The target was a YCII-related domain-containing protein from the Patescibacteria group, possibly a single domain of it. Its site was a methionine-rich surface of helices, strands and loops, bordered by charged side chains.

Target sequence: MKFLVTYQMPHTGMDSWMQLPEEERKSQEAKMQSEWNAWMEQHKSAIVETAGVGKPKRITAAGVEDSRNDIMMYSFVEADSLEAAAEMFKDHPHFGIPEGWIEVMFVNKEIN

Starting binder sequence: MSKEEVKKLKEEIKKLKEEIEKLYEEIEEIAGDEFGPDMAFITFAVNVALDNEDPEFMKLVIKWLKYKKKKFKEILKNQ

Predicted starting complex, target first:
Amino acid sequence: MKFLVTYQMPHTGMDSWMQLPEEERKSQEAKMQSEWNAWMEQHKSAIVETAGVGKPKRITAAGVEDSRNDIMMYSFVEADSLEAAAEMFKDHPHFGIPEGWIEVMFVNKEIN
Amino acid sequence: MSKEEVKKLKEEIKKLKEEIEKLYEEIEEIAGDEFGPDMAFITFAVNVALDNEDPEFMKLVIKWLKYKKKKFKEILKNQ
Repeated sequence: MKFLVTYQMPHTGMDSWMQLPEEERKSQEAKMQSEWNAWMEQHKSAIVETAGVGKPKRITAAGVEDSRNDIMMYSFVEADSLEAAAEMFKDHPHFGIPEGWIEVMFVNKEIN
Repeated sequence: MSKEEVKKLKEEIKKLKEEIEKLYEEIEEIAGDEFGPDMAFITFAVNVALDNEDPEFMKLVIKWLKYKKKKFKEILKNQ
């Protein structure tokens, strides 16, 4: 079964990150880099892809405009159930950033 | 806030945006396909800074981007 994973942070979390003492921020960055490497190695057979995303456009009946959301990255992962997929992220390094959260959702059959 | 103060603030924001964009482009060129999670976080921070247009936040981001640029160069040099 395939799952979409979104890695999210609100803008207030980014404000908090930039307000951290410089040495604490540097320490947290090194820690998160190490933990990301370990986590990806641990789950590499289940990870289909991972990528960052850019600033969104919002499209409505009124037209197209610049927008924002809290999504910074996504993954596609494979697992036996939604619960198993969510368990993979229980102690994920993403939670090292202020107000960070992850959402995991089942990917239905493609719509063509 | 006076009209002159608004004009100075807009000019400051414009200069800060240009510096952020330049630093981001330099970092992206240095990183290439490396540092995936770091680059995603940097991209998000840049988007927040360019969207919020808060000079104090933008100055913090600039200082941080200069550090990241130096750090990426050091890591790649030692490979």

This 79-residue minibinder, the first working design, met the site with helices 2 and 3. All structures and binding effects described here were computed rather than measured.

The first design made the change M39F in helix 2, where Met39 had no lasting contact with the target. With M39F, the binder's predicted hold was essentially unchanged. Phe39 also stayed clear of the target, which probably explained the indifference. Met39 was retained.

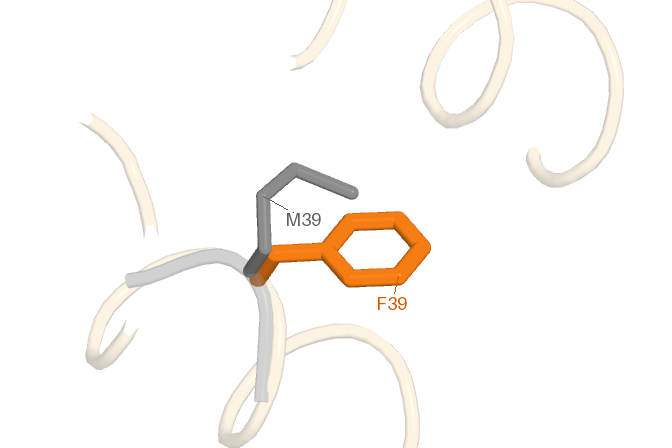
The M39F change, with the old side chain gray and the new one orange; target residues, otherwise blue, were too distant to be drawn. Each close-up shows one of several predicted models, with close polar atoms joined by dashes; the text counts only contacts that most of the models share.

Next came F44L+A45E+V48I, also in helix 2. All three original residues touched target Met14, with Phe44 also reaching Met9, Asp70 and Met72, and Val48 reaching His11. Put simply, the trio was predicted to make the binder stick far less tightly. Leu44 kept only Met9 and Met72, Ile48 made glancing contact, and Glu45 lay on target Met18 near Asp15. Thinner packing and charge repulsion may both have contributed.

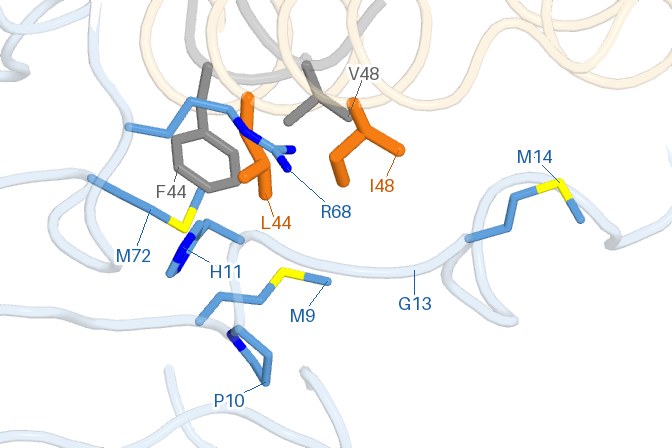
F44L and V48I beside target Met9, His11, Met14 and Met72.

A40M+F44R+A45L revisited Phe44 and Ala45 and replaced Ala40, which rested on target Met73. With these changes, affinity was expected to decrease. Yet Met40 and Leu45 reached more of the target, and Arg44 hydrogen-bonded to its His11 and backbone. Burying a charge among methionines may have cost more than these contacts repaid, although no change was isolated.

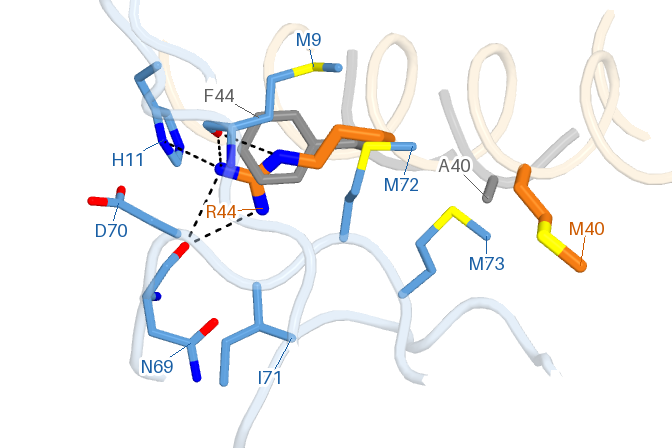
F44R and A40M beside target Met9, His11, Met72 and Met73.

A45I alone enlarged the alanine lying against target Met14. The variant's computed affinity decreased. Ile45 still touched Met14, but binder Phe44 and Val48 no longer did, suggesting that the branched side chain crowded out its neighbours.

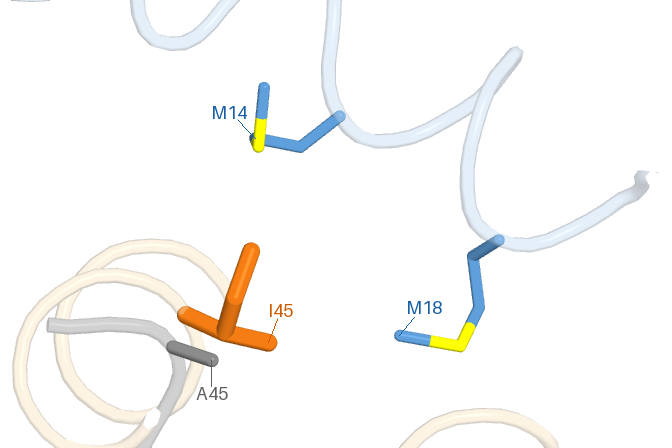
A45I beside target Met14 and Met18.

F44I+V48S+L60V altered two residues on target Met14, along with Leu60 of helix 3, which touched target Met18. Swapped into the working design, these changes severely impaired predicted binding. No reliable placement of the binder emerged, so loss of hydrophobic packing was only a plausible explanation.

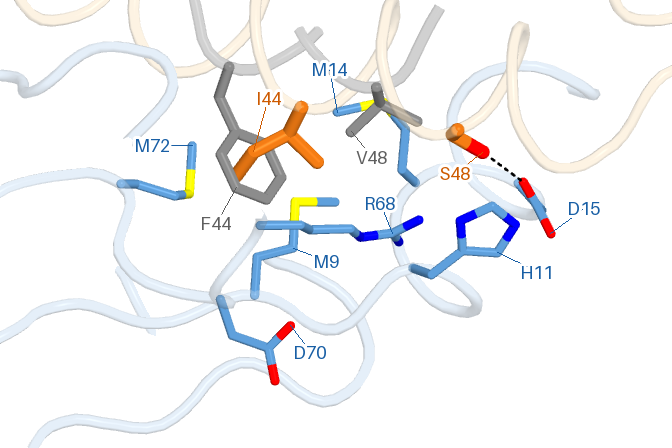
F44I and V48S with target Met9, His11, Met14 and Met72.

F44H put a different ring against target Met9, Met14, Asp70 and Met72. With F44H, the modelled hold stayed about the same. His44 preserved that packing and hydrogen-bonded to the backbone of Met9, so a flat ring seemed to matter more than hydrophobicity alone. Phe44 stayed.

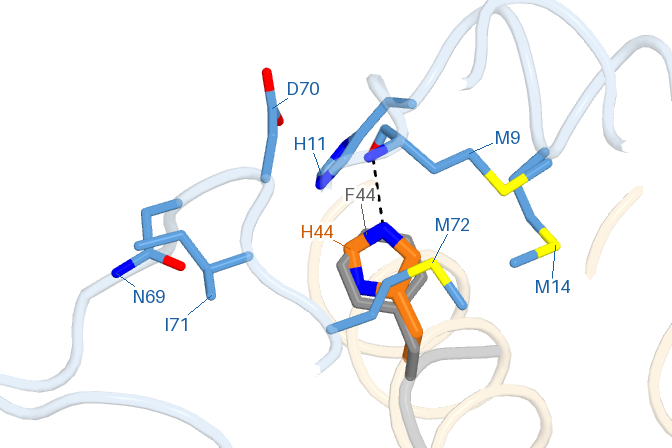
F44H among target Met9, Met14, Asp70 and Met72.

In helix 3, K68R replaced a lysine that formed a salt bridge with target Glu29. Put simply, K68R made the binder stick more tightly in the prediction. Arg68 kept the bridge and also packed against Glu29, probably because its broad guanidinium group offered more surface. This became the working design.

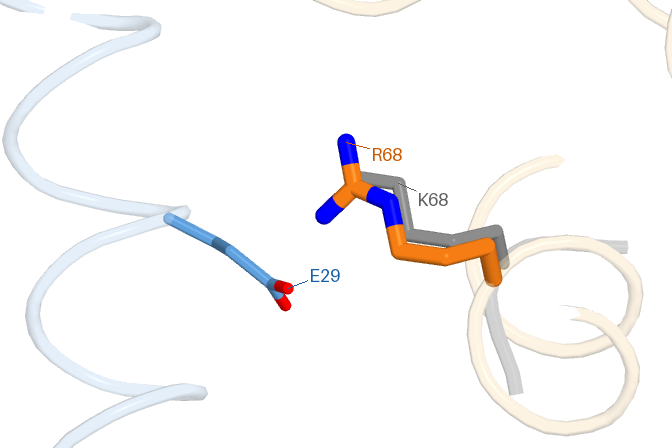
K68R opposite target Glu29.

V48Y replaced the valine lying against target His11 and Met14. The variant's predicted affinity was roughly maintained. Tyr48 kept both partners and hydrogen-bonded to target Asp15, while binder Phe57 lost touch with Asp15, perhaps an even trade. The change was not kept.

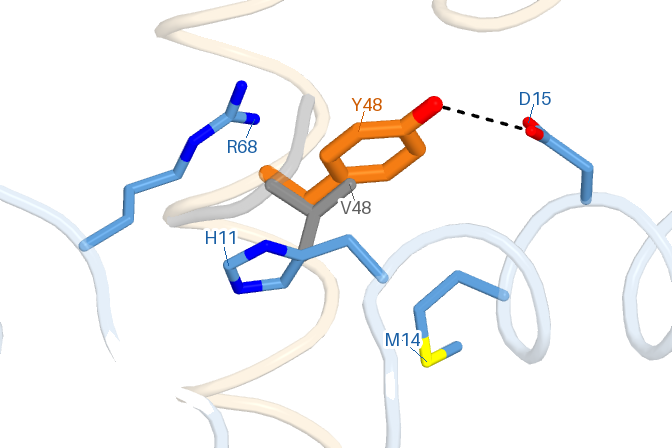
V48Y beside target His11, Met14 and Asp15.

K17Y+P37G+R68K spanned all three helices. Lys17 had no regular partner, Pro37 leaned on target Trp36 and Met73, and binder Arg68 paired with Glu29. For this combination, affinity was expected to fall. Tyr17 found no partner, Gly37 only grazed Met73, and Lys68 kept the bridge without the packing. Undoing K68R probably contributed, as may the loss of the proline ring.

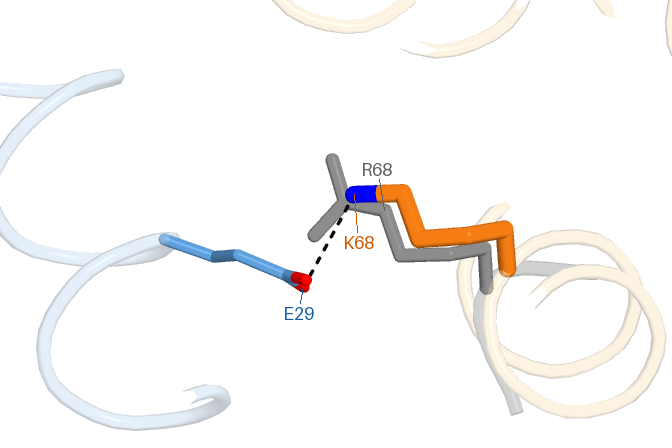
R68K opposite target Glu29.

L60Q made the leucine on target Met18 polar. Swapped into the working design, it did not appreciably alter computed binding and was set aside. Gln60 still lay against Met18, suggesting that its methylene groups sufficed.

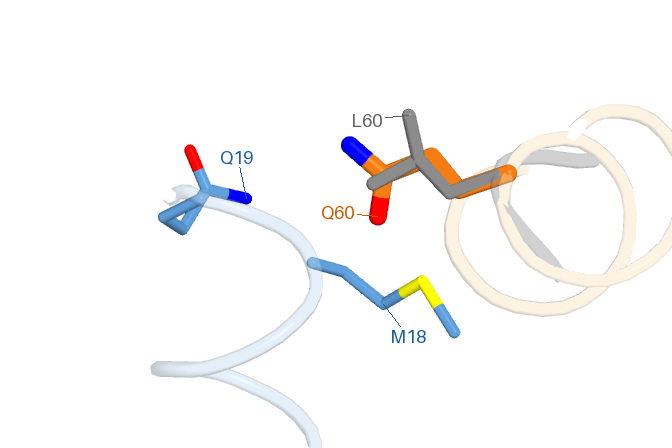
L60Q beside target Met18 and Gln19.

R68D reversed the charge of the binder residue paired with target Glu29. With R68D, the predicted hold loosened sharply. Asp68 set one carboxylate near another, most likely turning attraction into repulsion.

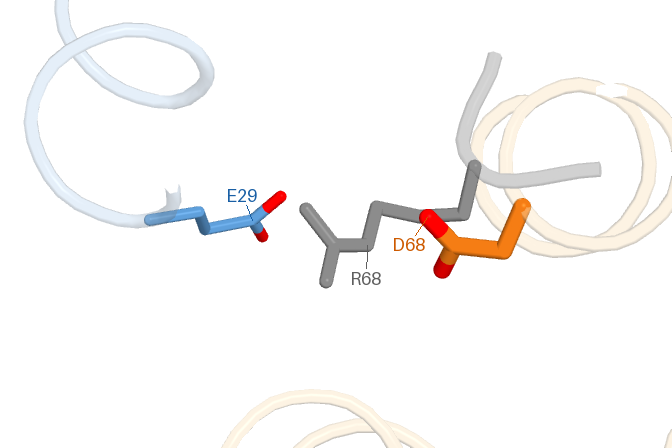
R68D opposite target Glu29.

W64H replaced the helix 3 tryptophan that covered target Trp17, Met18 and Arg25 and hydrogen-bonded to Glu29. In short, the binder was predicted to stick much less tightly. His64 hydrogen-bonded to Arg25 and Glu29 but packed only against Met18, and binder Val61 and Arg68 lost packing too. Polar bonds apparently could not replace the broad indole surface.

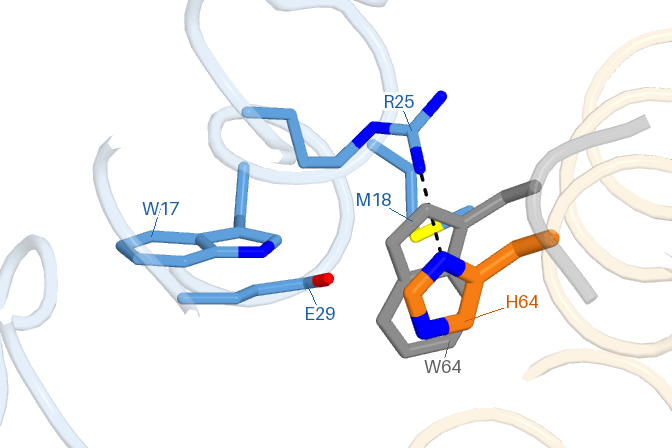
W64H among target Trp17, Met18, Arg25 and Glu29.

L60W enlarged the leucine resting on target Met18. In this case, affinity was expected to stay about level. Trp60 spread onto target Trp17 and Arg25, but binder Val61 came away from Met18, so gains and losses may have cancelled. Leu60 remained in the working design.

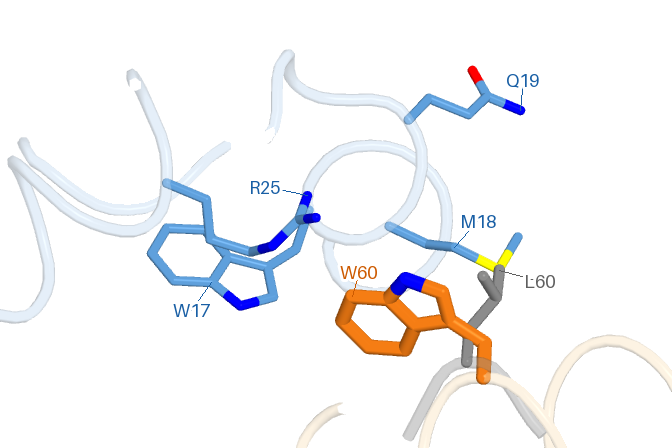
L60W beside target Trp17, Met18 and Arg25.

D51A+R68A+I75V shortened binder Asp51 and Arg68, which bridged to target Lys55 and Glu29 respectively, and Ile75, which brushed target Gln33. The variant's modelled affinity decreased steeply. Ala51 touched the target's own Arg68, while Ala68 and Val75 had no lasting partners. The missing salt bridges were the likely cause, though their shares could not be separated.

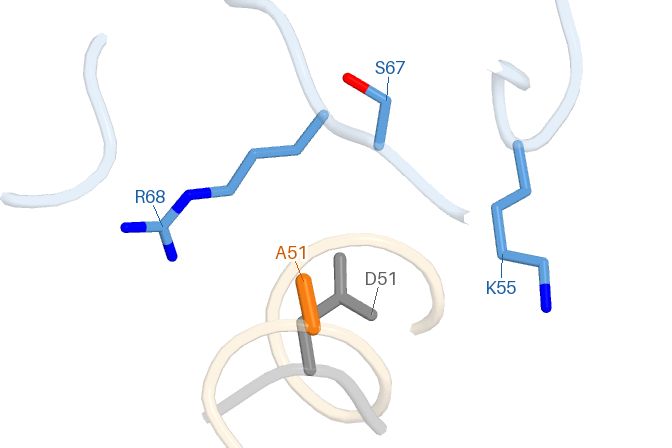
D51A beside target Lys55, Ser67 and Arg68.

D51K+K63R+R68P changed the same bridging residues plus Lys63, then only just in reach of target Glu22. Introduced into the working design, the set greatly impaired predicted binding. The complex could not be modelled with confidence, but Lys51 might have repelled target Lys55, and proline might have distorted helix 3.

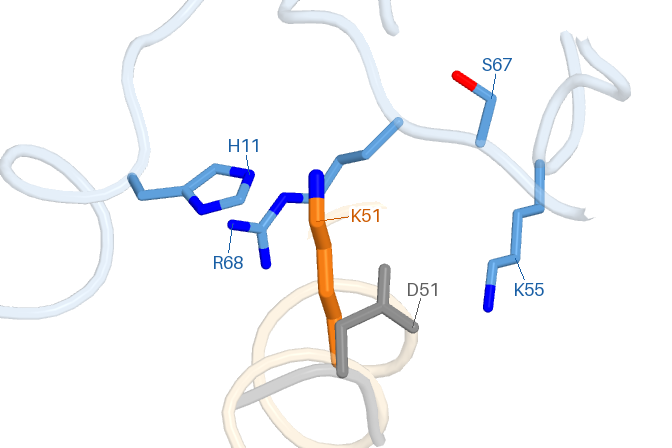
D51K, overlaid on the earlier design's pose, near target His11, Lys55 and Arg68.

N47H replaced a helix 2 asparagine lying against target Lys55. With N47H, the computed hold loosened. His47 touched target Gly54 and Lys55 and hydrogen-bonded to the latter's backbone, while binder Trp64 left target Trp17. These contacts did not clearly explain the decline.

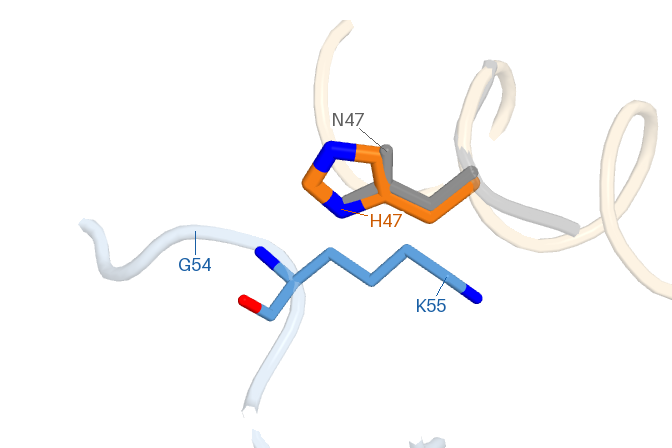
N47H beside target Gly54 and Lys55.

V48I+F57N+L60K changed Val48, on target His11 and Met14; Phe57, on target Met14, Asp15 and Met18; and Leu60, also on Met18. Put simply, the combination was predicted to make the binder stick more tightly. Ile48 kept the valine's partners, whereas Asn57 and Lys60 merely skimmed the target. Elsewhere, binder Asp38 hydrogen-bonded to target Gln33, and binder Lys63 regained a salt bridge with Glu22. A subtle resettling may have helped, but no single change could be credited. This became the working design.

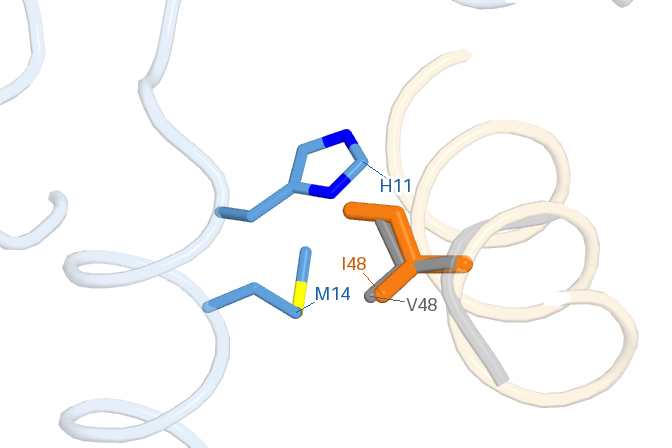
V48I beside target His11 and Met14.

N52Y replaced a helix 2 asparagine hydrogen-bonded to target Arg68. Given this change, affinity was expected to stay roughly put. Tyr52 packed against and hydrogen-bonded to target His11 and Arg68, and why this brought no gain was unclear. Asn52 was kept.

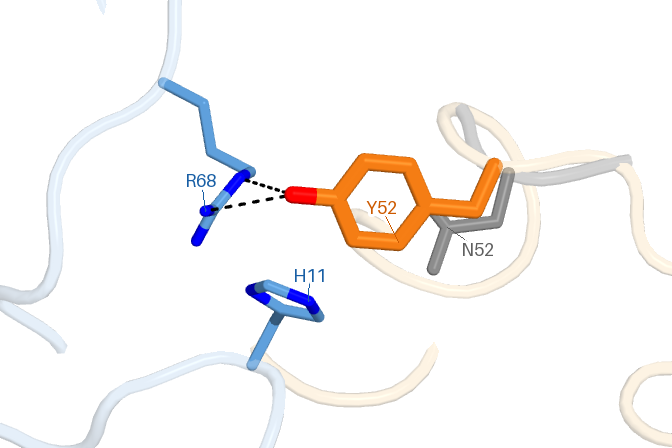
N52Y beside target His11 and Arg68.

A40S+D51N+V61M altered Ala40 on target Met73, Asp51 opposite target Lys55, and Val61 on target Met18. The variant's predicted affinity decreased greatly. No dependable bound structure was obtained, leaving a buried hydroxyl, a lost salt bridge and crowding at Met18 as possibilities only.

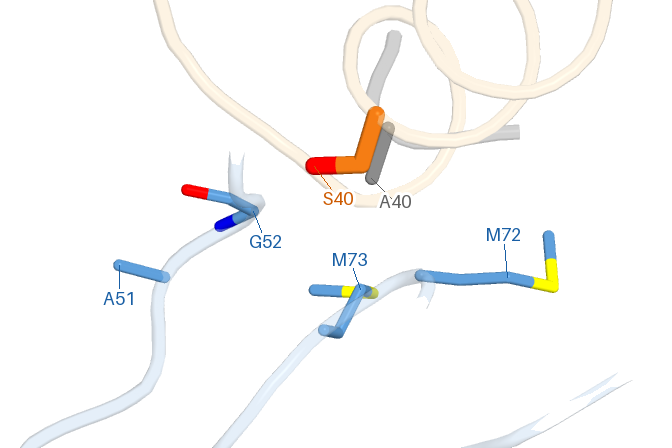
A40S with target Ala51, Gly52, Met72 and Met73.

The best design overall carried V48I+F57N+L60K+K68R. It had a confidently modelled interface and was predicted to bind better than the starting binder.

Final binder sequence: MSKEEVKKLKEEIKKLKEEIEKLYEEIEEIAGDEFGPDMAFITFAVNIALDNEDPENMKKVIKWLKYRKKKFKEILKNQ

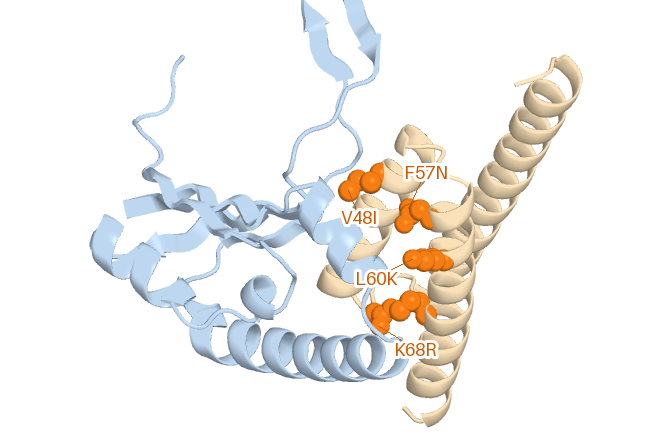
The final complex, with the target pale blue, the binder pale orange and the side chains of V48I+F57N+L60K+K68R as orange spheres.

The predictions favored a binder that covered the target's methionines and matched the charges around them. On binder helix 2, this meant a flat ring at position 44, either Phe or His, and a small residue at 45. Phe41 packed extensively but was never varied, while Pro37, Ala40 and the salt-bridging Asp51 seemed worth keeping, although they were changed only in combinations. On helix 3, the predictions favored the broad ring of Trp64 and an arginine at 68 facing target Glu29. Positions 39, 48 and 60 tolerated substitution, and Ile48, Asn57 and Lys60 were favored as a set. The changes to avoid, by the same predictions, were an acid at 68, a smaller ring at 64, bulk at 45, histidine at 47 and, less certainly, removal of the ring at 44.